A glutamate on an exposed helix marks this site, offering a negative charge among small and nonpolar neighbours. The target is a muconolactone isomerase domain-containing protein from Actinomycetota, and the binder is a nanobody.

Target sequence: MLFFVRFDVTQPATVPNADLVETWKREAEAAIGAIEAGAVKHLWKVAGQRVVLAVVDLPTPEDLDRALGGLPIIREMGSGVRTEAVPIYEYTTFAEDLMGGVHGP

Starting nanobody: QVQLVESGGGLAKPGGSLRLSCVATGTIIDDYPLGWYRQAPGKDRELVAEIVGGFLTKYADSVKGRFTISRDDAKNAVYLQMSDLKSEDTAVYYCNIRRVLLSDRGLERLSYWGQGTRVTVSS

In silico complex, binder last:
Amino acid sequence: MLFFVRFDVTQPATVPNADLVETWKREAEAAIGAIEAGAVKHLWKVAGQRVVLAVVDLPTPEDLDRALGGLPIIREMGSGVRTEAVPIYEYTTFAEDLMGGVHGP
Amino acid sequence: QVQLVESGGGLAKPGGSLRLSCVATGTIIDDYPLGWYRQAPGKDRELVAEIVGGFLTKYADSVKGRFTISRDDAKNAVYLQMSDLKSEDTAVYYCNIRRVLLSDRGLERLSYWGQGTRVTVSS
Repeated sequence: MLFFVRFDVTQPATVPNADLVETWKREAEAAIGAIEAGAVKHLWKVAGQRVVLAVVDLPTPEDLDRALGGLPIIREMGSGVRTEAVPIYEYTTFAEDLMGGVHGP
Repeated sequence: QVQLVESGGGLAKPGGSLRLSCVATGTIIDDYPLGWYRQAPGKDRELVAEIVGGFLTKYADSVKGRFTISRDDAKNAVYLQMSDLKSEDTAVYYCNIRRVLLSDRGLERLSYWGQGTRVTVSS
């Protein structure tokens, strides 16, 4: 099951910038490892914003919550991280379902 | 100095079970991809099972439903429970840790391998 995930990182007033950078370094190490293991399909840093976009392939929504809860940046700075996630699927699957007359919206 | 030490290999009969262990020293196995690979004589090394972040698991099709990867953070160890063993499971099994490090040298990709443990399945 694919999820599109957006992470918005806000530096909390109580966290120095150097501490944010150190936490994000650990997050980046974990994230690049997950990409290379195939657990994360796509990961992009939004230029000029503290925003990261991801496509992840996980069996269930519960697995998504477990994955998010394990991330260094969420463990260490969770109050400064807003996460939005939506389930997605291949557009070609949707297009093929249109041919069958029974499809989602 | 990262070291991976595999154990638990040996001789088994078809339908039998073995549990492989891999203990890491010189690194903490936390958020890194942890894997078991195998190499049969005359074949390339192939992925058997991998665990990422303690919950995301991946298995080769040939072992799905028979093998289970797990980890124990307190012992800094990763395990492969092998059940319903078949002759085609005969191989040397290797533990692997893949690590990404951001250092003053930039992005480094590190891969650590154990020496391997032999599994032989024969009637």

Every structure and outcome here is computed, with none measured in an assay. Numbering runs sequentially along each chain, without an antibody scheme.

That glutamate, target E36, pairs with binder R109 in CDR3, a loop lying along the target helix from K25 to A37. CDR1 meets the same helix, while CDR2 reaches toward target L58, R66 and A67. Each variant is built on the parent sequence, the best design so far, and compared with it.

The binder is first changed by F55L and R98P. F55 rests against target R66 and A67, while R98 touches target A37 and hydrogen-bonds to the E36 backbone. What follows for predicted binding is impairment. No reliable pose emerges; proline may distort the base of CDR3.

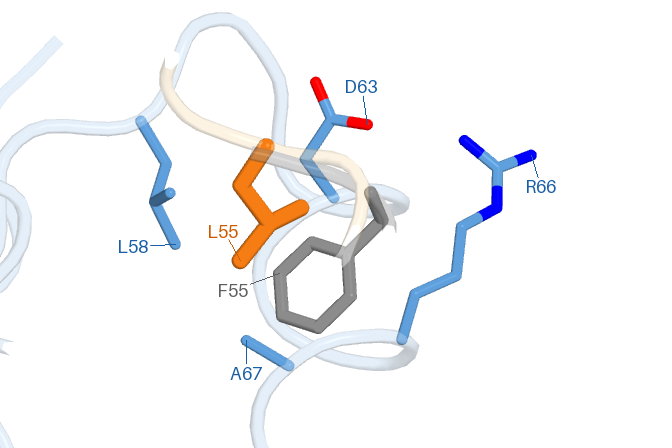
F55L beside target D63, R66 and A67, with the old side chain gray, the new one orange and target residues blue. In every panel, a dashed line is a polar contact in that particular model; a bond that most other predictions lack is treated as absent in the text.

Now, when it comes to F55M and R109H, which alter that same phenylalanine and the salt bridge to target E36, predicted binding stays about where it was. M55 keeps target R66 and H109 hydrogen-bonds to E36, perhaps preserving enough of the original roles, although CDR3 loses some packing. The parent sequence stays.

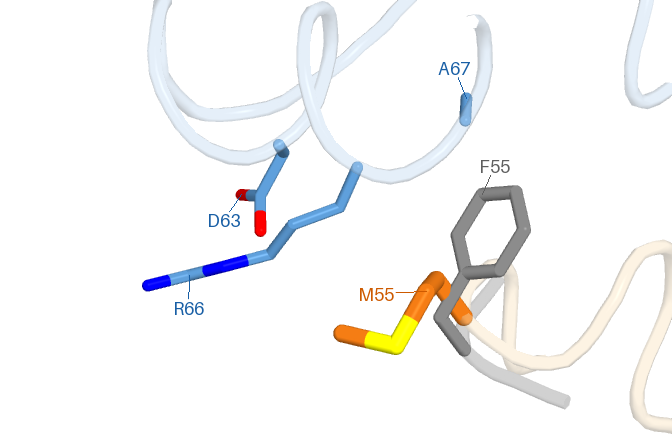
F55M beside target D63, R66 and A67.

D31F and R109N remove the salt bridges to target R75 and E36, respectively. For modelled binding, the pair is detrimental. The binder cannot be placed confidently, so lost charge pairing is only a plausible explanation.

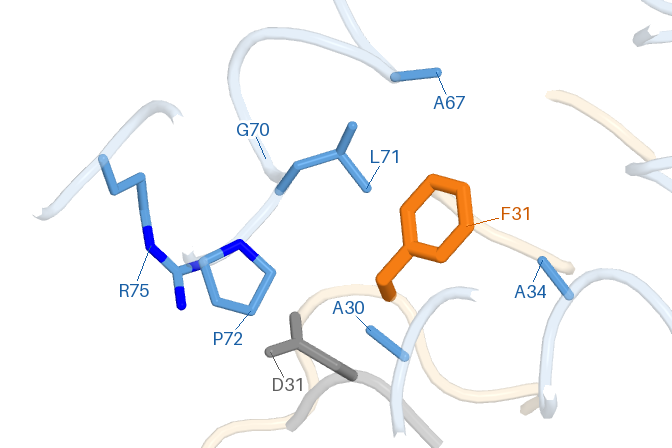
D31F near target L71, P72 and R75.

K58D reverses a charge that grazes target A37, and R109K shortens the partner of target E36. In this binder, the combination reduces predicted binding. The pose is uncertain, but keeping a positive charge at binder position 109 is evidently no guarantee.

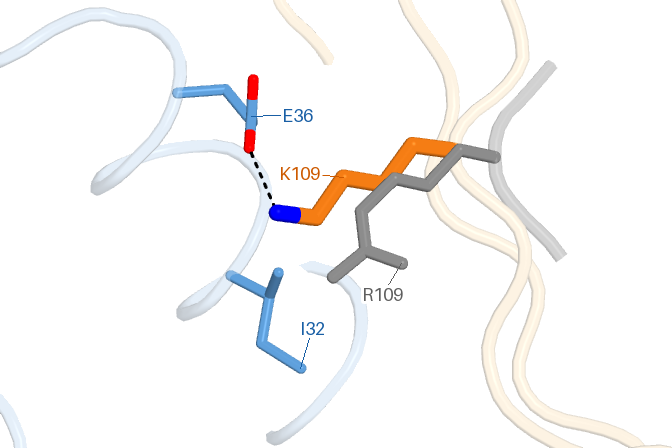
R109K with target I32 and E36.

F55I changes the contact with target R66 and A67, while L102P replaces a leucine that touches target K25 and E29 and forms a backbone hydrogen bond to the latter. Computed binding after these replacements deteriorates, leaving no dependable pose. Proline lacks an amide hydrogen and restricts the backbone, which could disrupt that bond.

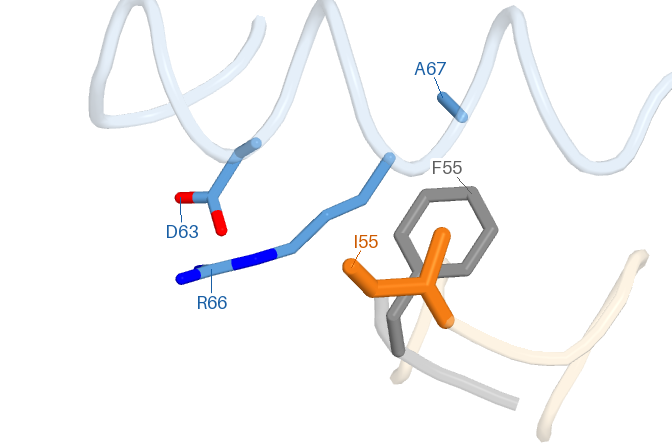
F55I near target D63, R66 and A67.

P33N replaces a proline lying against target G33 and A37, and T57K changes a residue with no steady contact. In this variant, predicted binding is far stronger than in the parent sequence, and both replacements carry forward. N33 hydrogen-bonds to the backbone of target G33, plausibly accessible because glycine has no side chain, while K57 finds no lasting partner. Elsewhere, binder V52 and K58 engage target A37, binder F55 reaches target G70, and the salt bridge to target R75 disappears, suggesting that the nanobody settles differently.

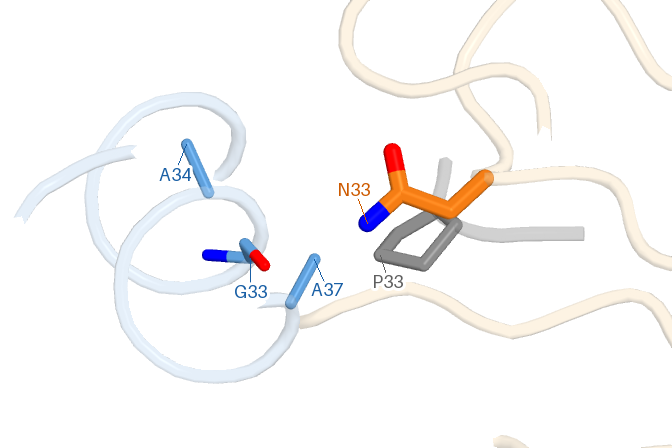
P33N with target G33, A34 and A37.

The binder is next changed by N33H, F55M and L56D, at the new hydrogen bond and the packing against target R66, A67, G70 and L58. The expected result is impaired binding. H33 merely touches target G33, M55 keeps only R66, and D56 hardly reaches the target. The lost bond and a charge beside a nonpolar patch may both contribute.

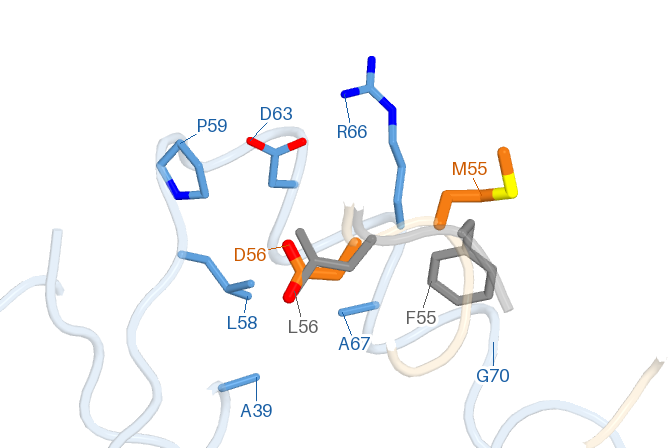
F55M and L56D near target A39, L58, R66 and A67.

When it comes to L56F and K58V, whose old side chains touch target L58 and hydrogen-bond to the A37 backbone, predicted binding holds roughly level. F56 spreads across target A39, L58 and P59, while V58 loses steady contact. Gain and loss may cancel, and neither replacement is kept.

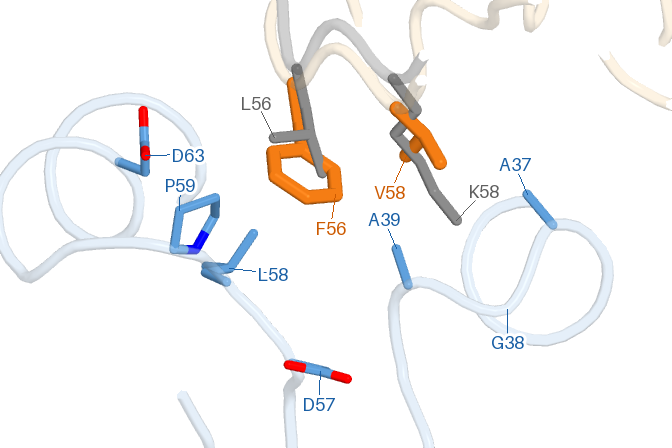
L56F and K58V near target A37, A39, L58 and P59.

L56I and K58Y alter those same contacts, joined by G106T at a position without a steady partner. For predicted binding, the set is beneficial, and it enters the parent sequence. I56 fits against target P59, D63, R66 and A67. Y58 covers target A39 and P59 and hydrogen-bonds to the D57 backbone. T106 remains unengaged, so the broader CDR2 contact is the likelier cause.

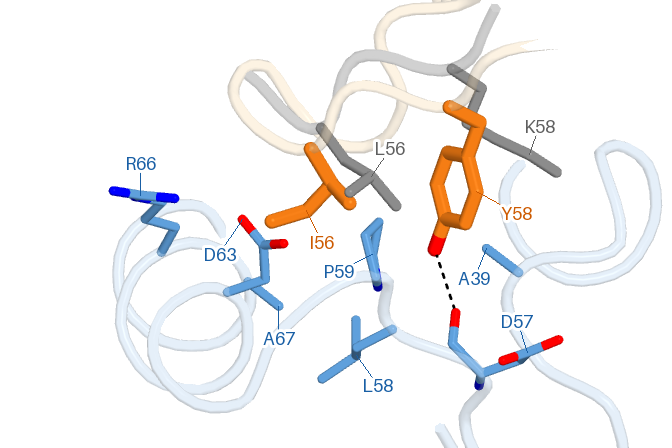
L56I and K58Y with target A39, D57, P59, D63 and R66.

Y58L, L102A and R109D remove that tyrosine, trim the leucine on target K25 and E29, and reverse the charge facing target E36. Together they sharply reduce modelled binding. No convincing pose remains; lost packing and repulsion between acidic side chains are both reasonable suspects.

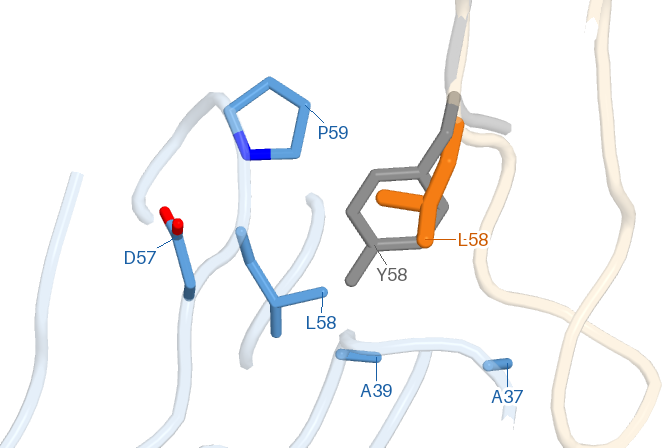
Binder Y58L beside target A39, D57 and P59.

I56P replaces the isoleucine set against target P59, D63, R66 and A67. With it come R98D and L101I, at residues that only brush target E36 and A37, and E29, respectively. Predicted binding deteriorates greatly. The placement is unresolved, though proline could bend CDR2 and aspartate could repel target E36.

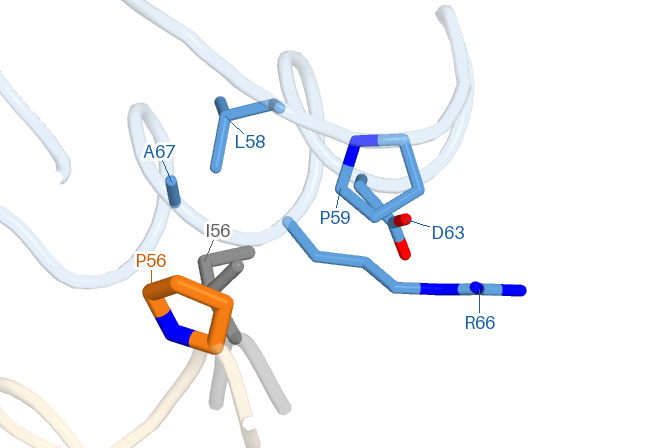
I56P among target P59, D63, R66 and A67.

F55L removes the ring on target R66 and G70, while Y58W enlarges the one on target A39 and P59. In this variant, computed binding is far weaker than in the parent sequence. L55 retains target R66, and W58 touches target D57, L58 and P59 without the backbone hydrogen bond. The missing tyrosine hydroxyl may matter, although its effect is not isolated.

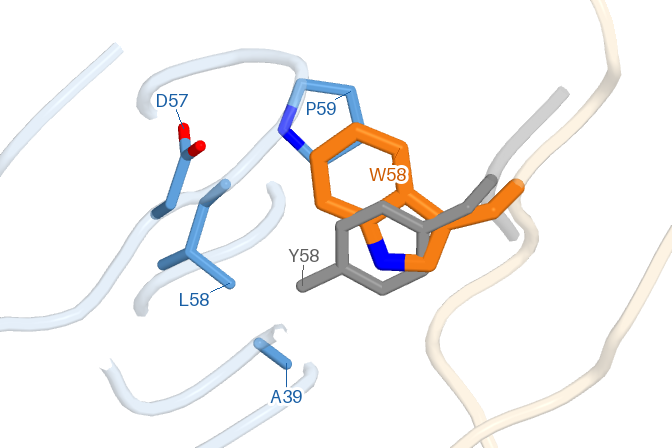
Y58W with target A39, D57, L58 and P59.

The binder is changed by F55R, I56L and R109A, affecting the packing around target R66 and the salt bridge to E36. What follows is severe impairment of predicted binding, with no trustworthy pose. Alanine cannot pair with glutamate, and the new arginine may be repelled by target R66.

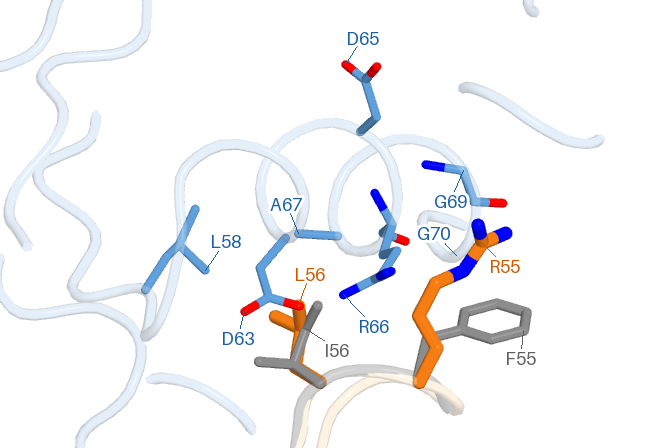
I56L and F55R, laid onto the earlier design's pose, near target D63, R66 and A67.

Now take N33Y, G53D and F55Y, where the old residues respectively bond to target G33, skim G70, and lean on R66 and G70. Modelled binding gets much worse. Y33 hydrogen-bonds to the backbone of target A30 and A34 and packs along that helix, D53 has no stable partner, and Y55 keeps target R66. These contacts do not readily explain so large a loss.

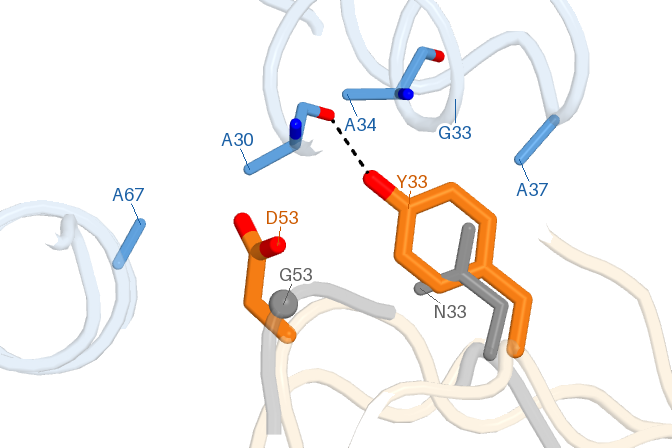
N33Y and G53D near target A30, G33, A34 and A37.

F55I replaces the ring against target R66 and G70, and L107I reshapes the side chain on target I32. For predicted binding, the pair is beneficial, and both carry forward. I55 keeps target R66, I107 scarcely reaches I32, and binder V100 gains contact with target E29. The edited residues touch less, so the benefit may be indirect. The earlier loss with F55I may therefore reflect L102P or the different parent sequence.

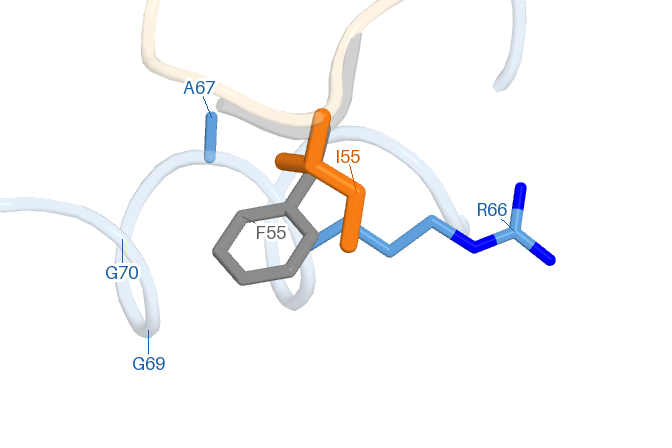
F55I beside target R66, A67, G69 and G70.

I56L, V100G and R109K alter the packing around target P59 and D63, the contact with target E29 and I32, and the bridge to E36. In this binder, they greatly reduce expected binding. No pose is well supported; glycine removes a nonpolar side chain and may also loosen CDR3.

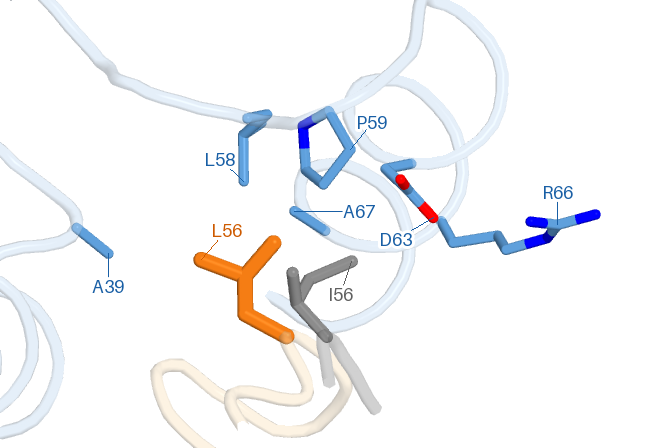
I56L among target L58, P59, D63 and R66.

N33I replaces the hydrogen-bond partner of target G33, and L102I changes the leucine on target K25 and E29. Predicted binding remains comparable, and the parent sequence stands. I33 rests on target G33, while I102 meets target A28 and E29 and keeps its backbone bond. Binder V52 loses target A37, but the new packing may offset the losses.

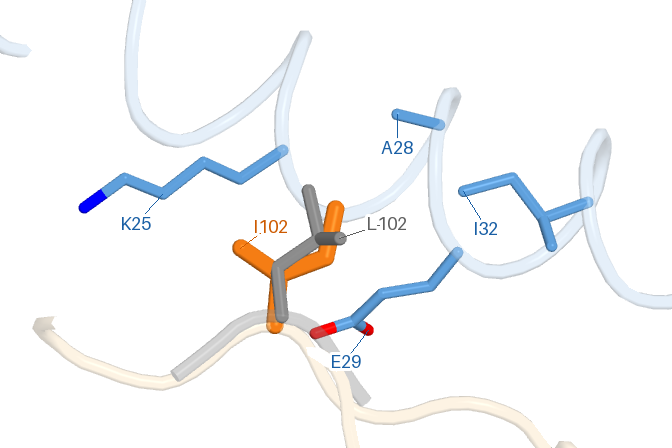
L102I with target K25, A28, E29 and I32.

L101P and I107R change residues that make only glancing contact with target E29 and I32. In this variant, modelled binding is far weaker than in the parent sequence, and the pose is uncertain. Such light contacts hardly account for it, so a change in CDR3 shape is a possibility.

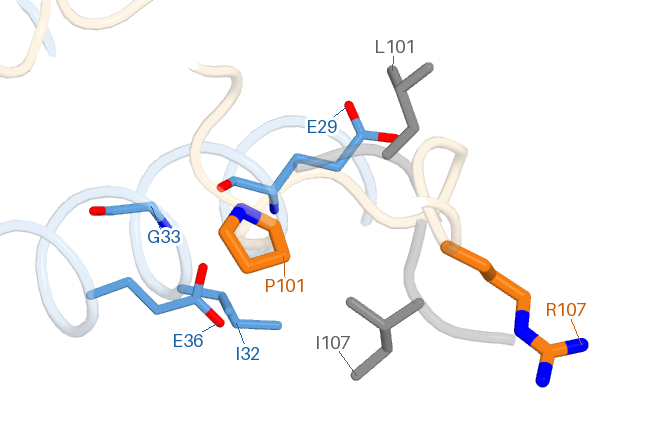
L101P and I107R, laid onto the earlier design's pose, near target E29 and I32.

Here the binder is changed by V52A, Y58F and V100I. V52 lies on target A34 and A37, Y58 bonds to the target D57 backbone, and V100 touches target E29 and I32. A large predicted impairment follows. A52 barely reaches target A37, F58 lacks the hydrogen bond, and both F58 and I56 lose target P59. Since I100 preserves its contacts, the CDR2 replacements seem the likelier cause.

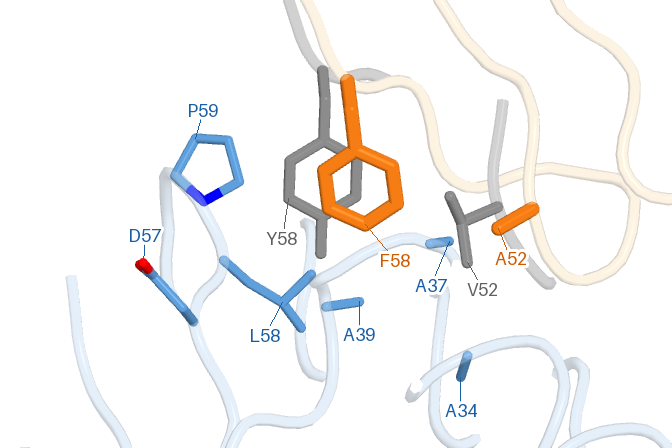
Y58F and V52A near target A34, A37, D57 and P59.

The best design overall carries P33N, F55I, L56I, T57K, K58Y, G106T and L107I. Its interface is confidently modelled, and its predicted binding is far better than the starting nanobody's.

Final sequence: QVQLVESGGGLAKPGGSLRLSCVATGTIIDDYNLGWYRQAPGKDRELVAEIVGGIIKYYADSVKGRFTISRDDAKNAVYLQMSDLKSEDTAVYYCNIRRVLLSDRTIERLSYWGQGTRVTVSS

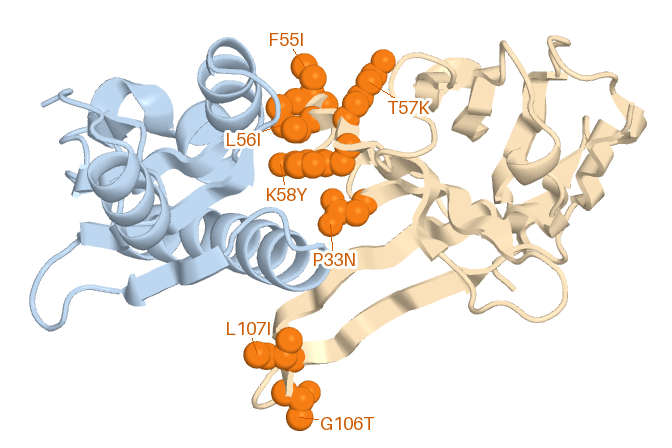
The whole final complex, with the target pale blue, the binder pale orange and side chains that differ from the start as orange spheres.

For this target, the predictions favor close nonpolar packing combined with hydrogen bonds to exposed backbone. In CDR2, that means valine at 52 against the target's alanines, isoleucines at 55 and 56 around target R66, and tyrosine at 58 reaching the backbone of target D57. Binder position 33 suits asparagine against target G33, though isoleucine appears tolerable. In CDR3, the favored arrangement has V100 and leucine or isoleucine at 102 along the helix, with binder R99 and R109 pairing with target E29 and E36.

The predictions disfavor variants that put proline into the contacting stretches of CDR2 or CDR3, place acids at binder positions 56, 98 or 109, trim the packing residues to alanine or glycine, or exchange Y58 for another ring. Because the replacements all come in groups, these preferences are inferences from combinations.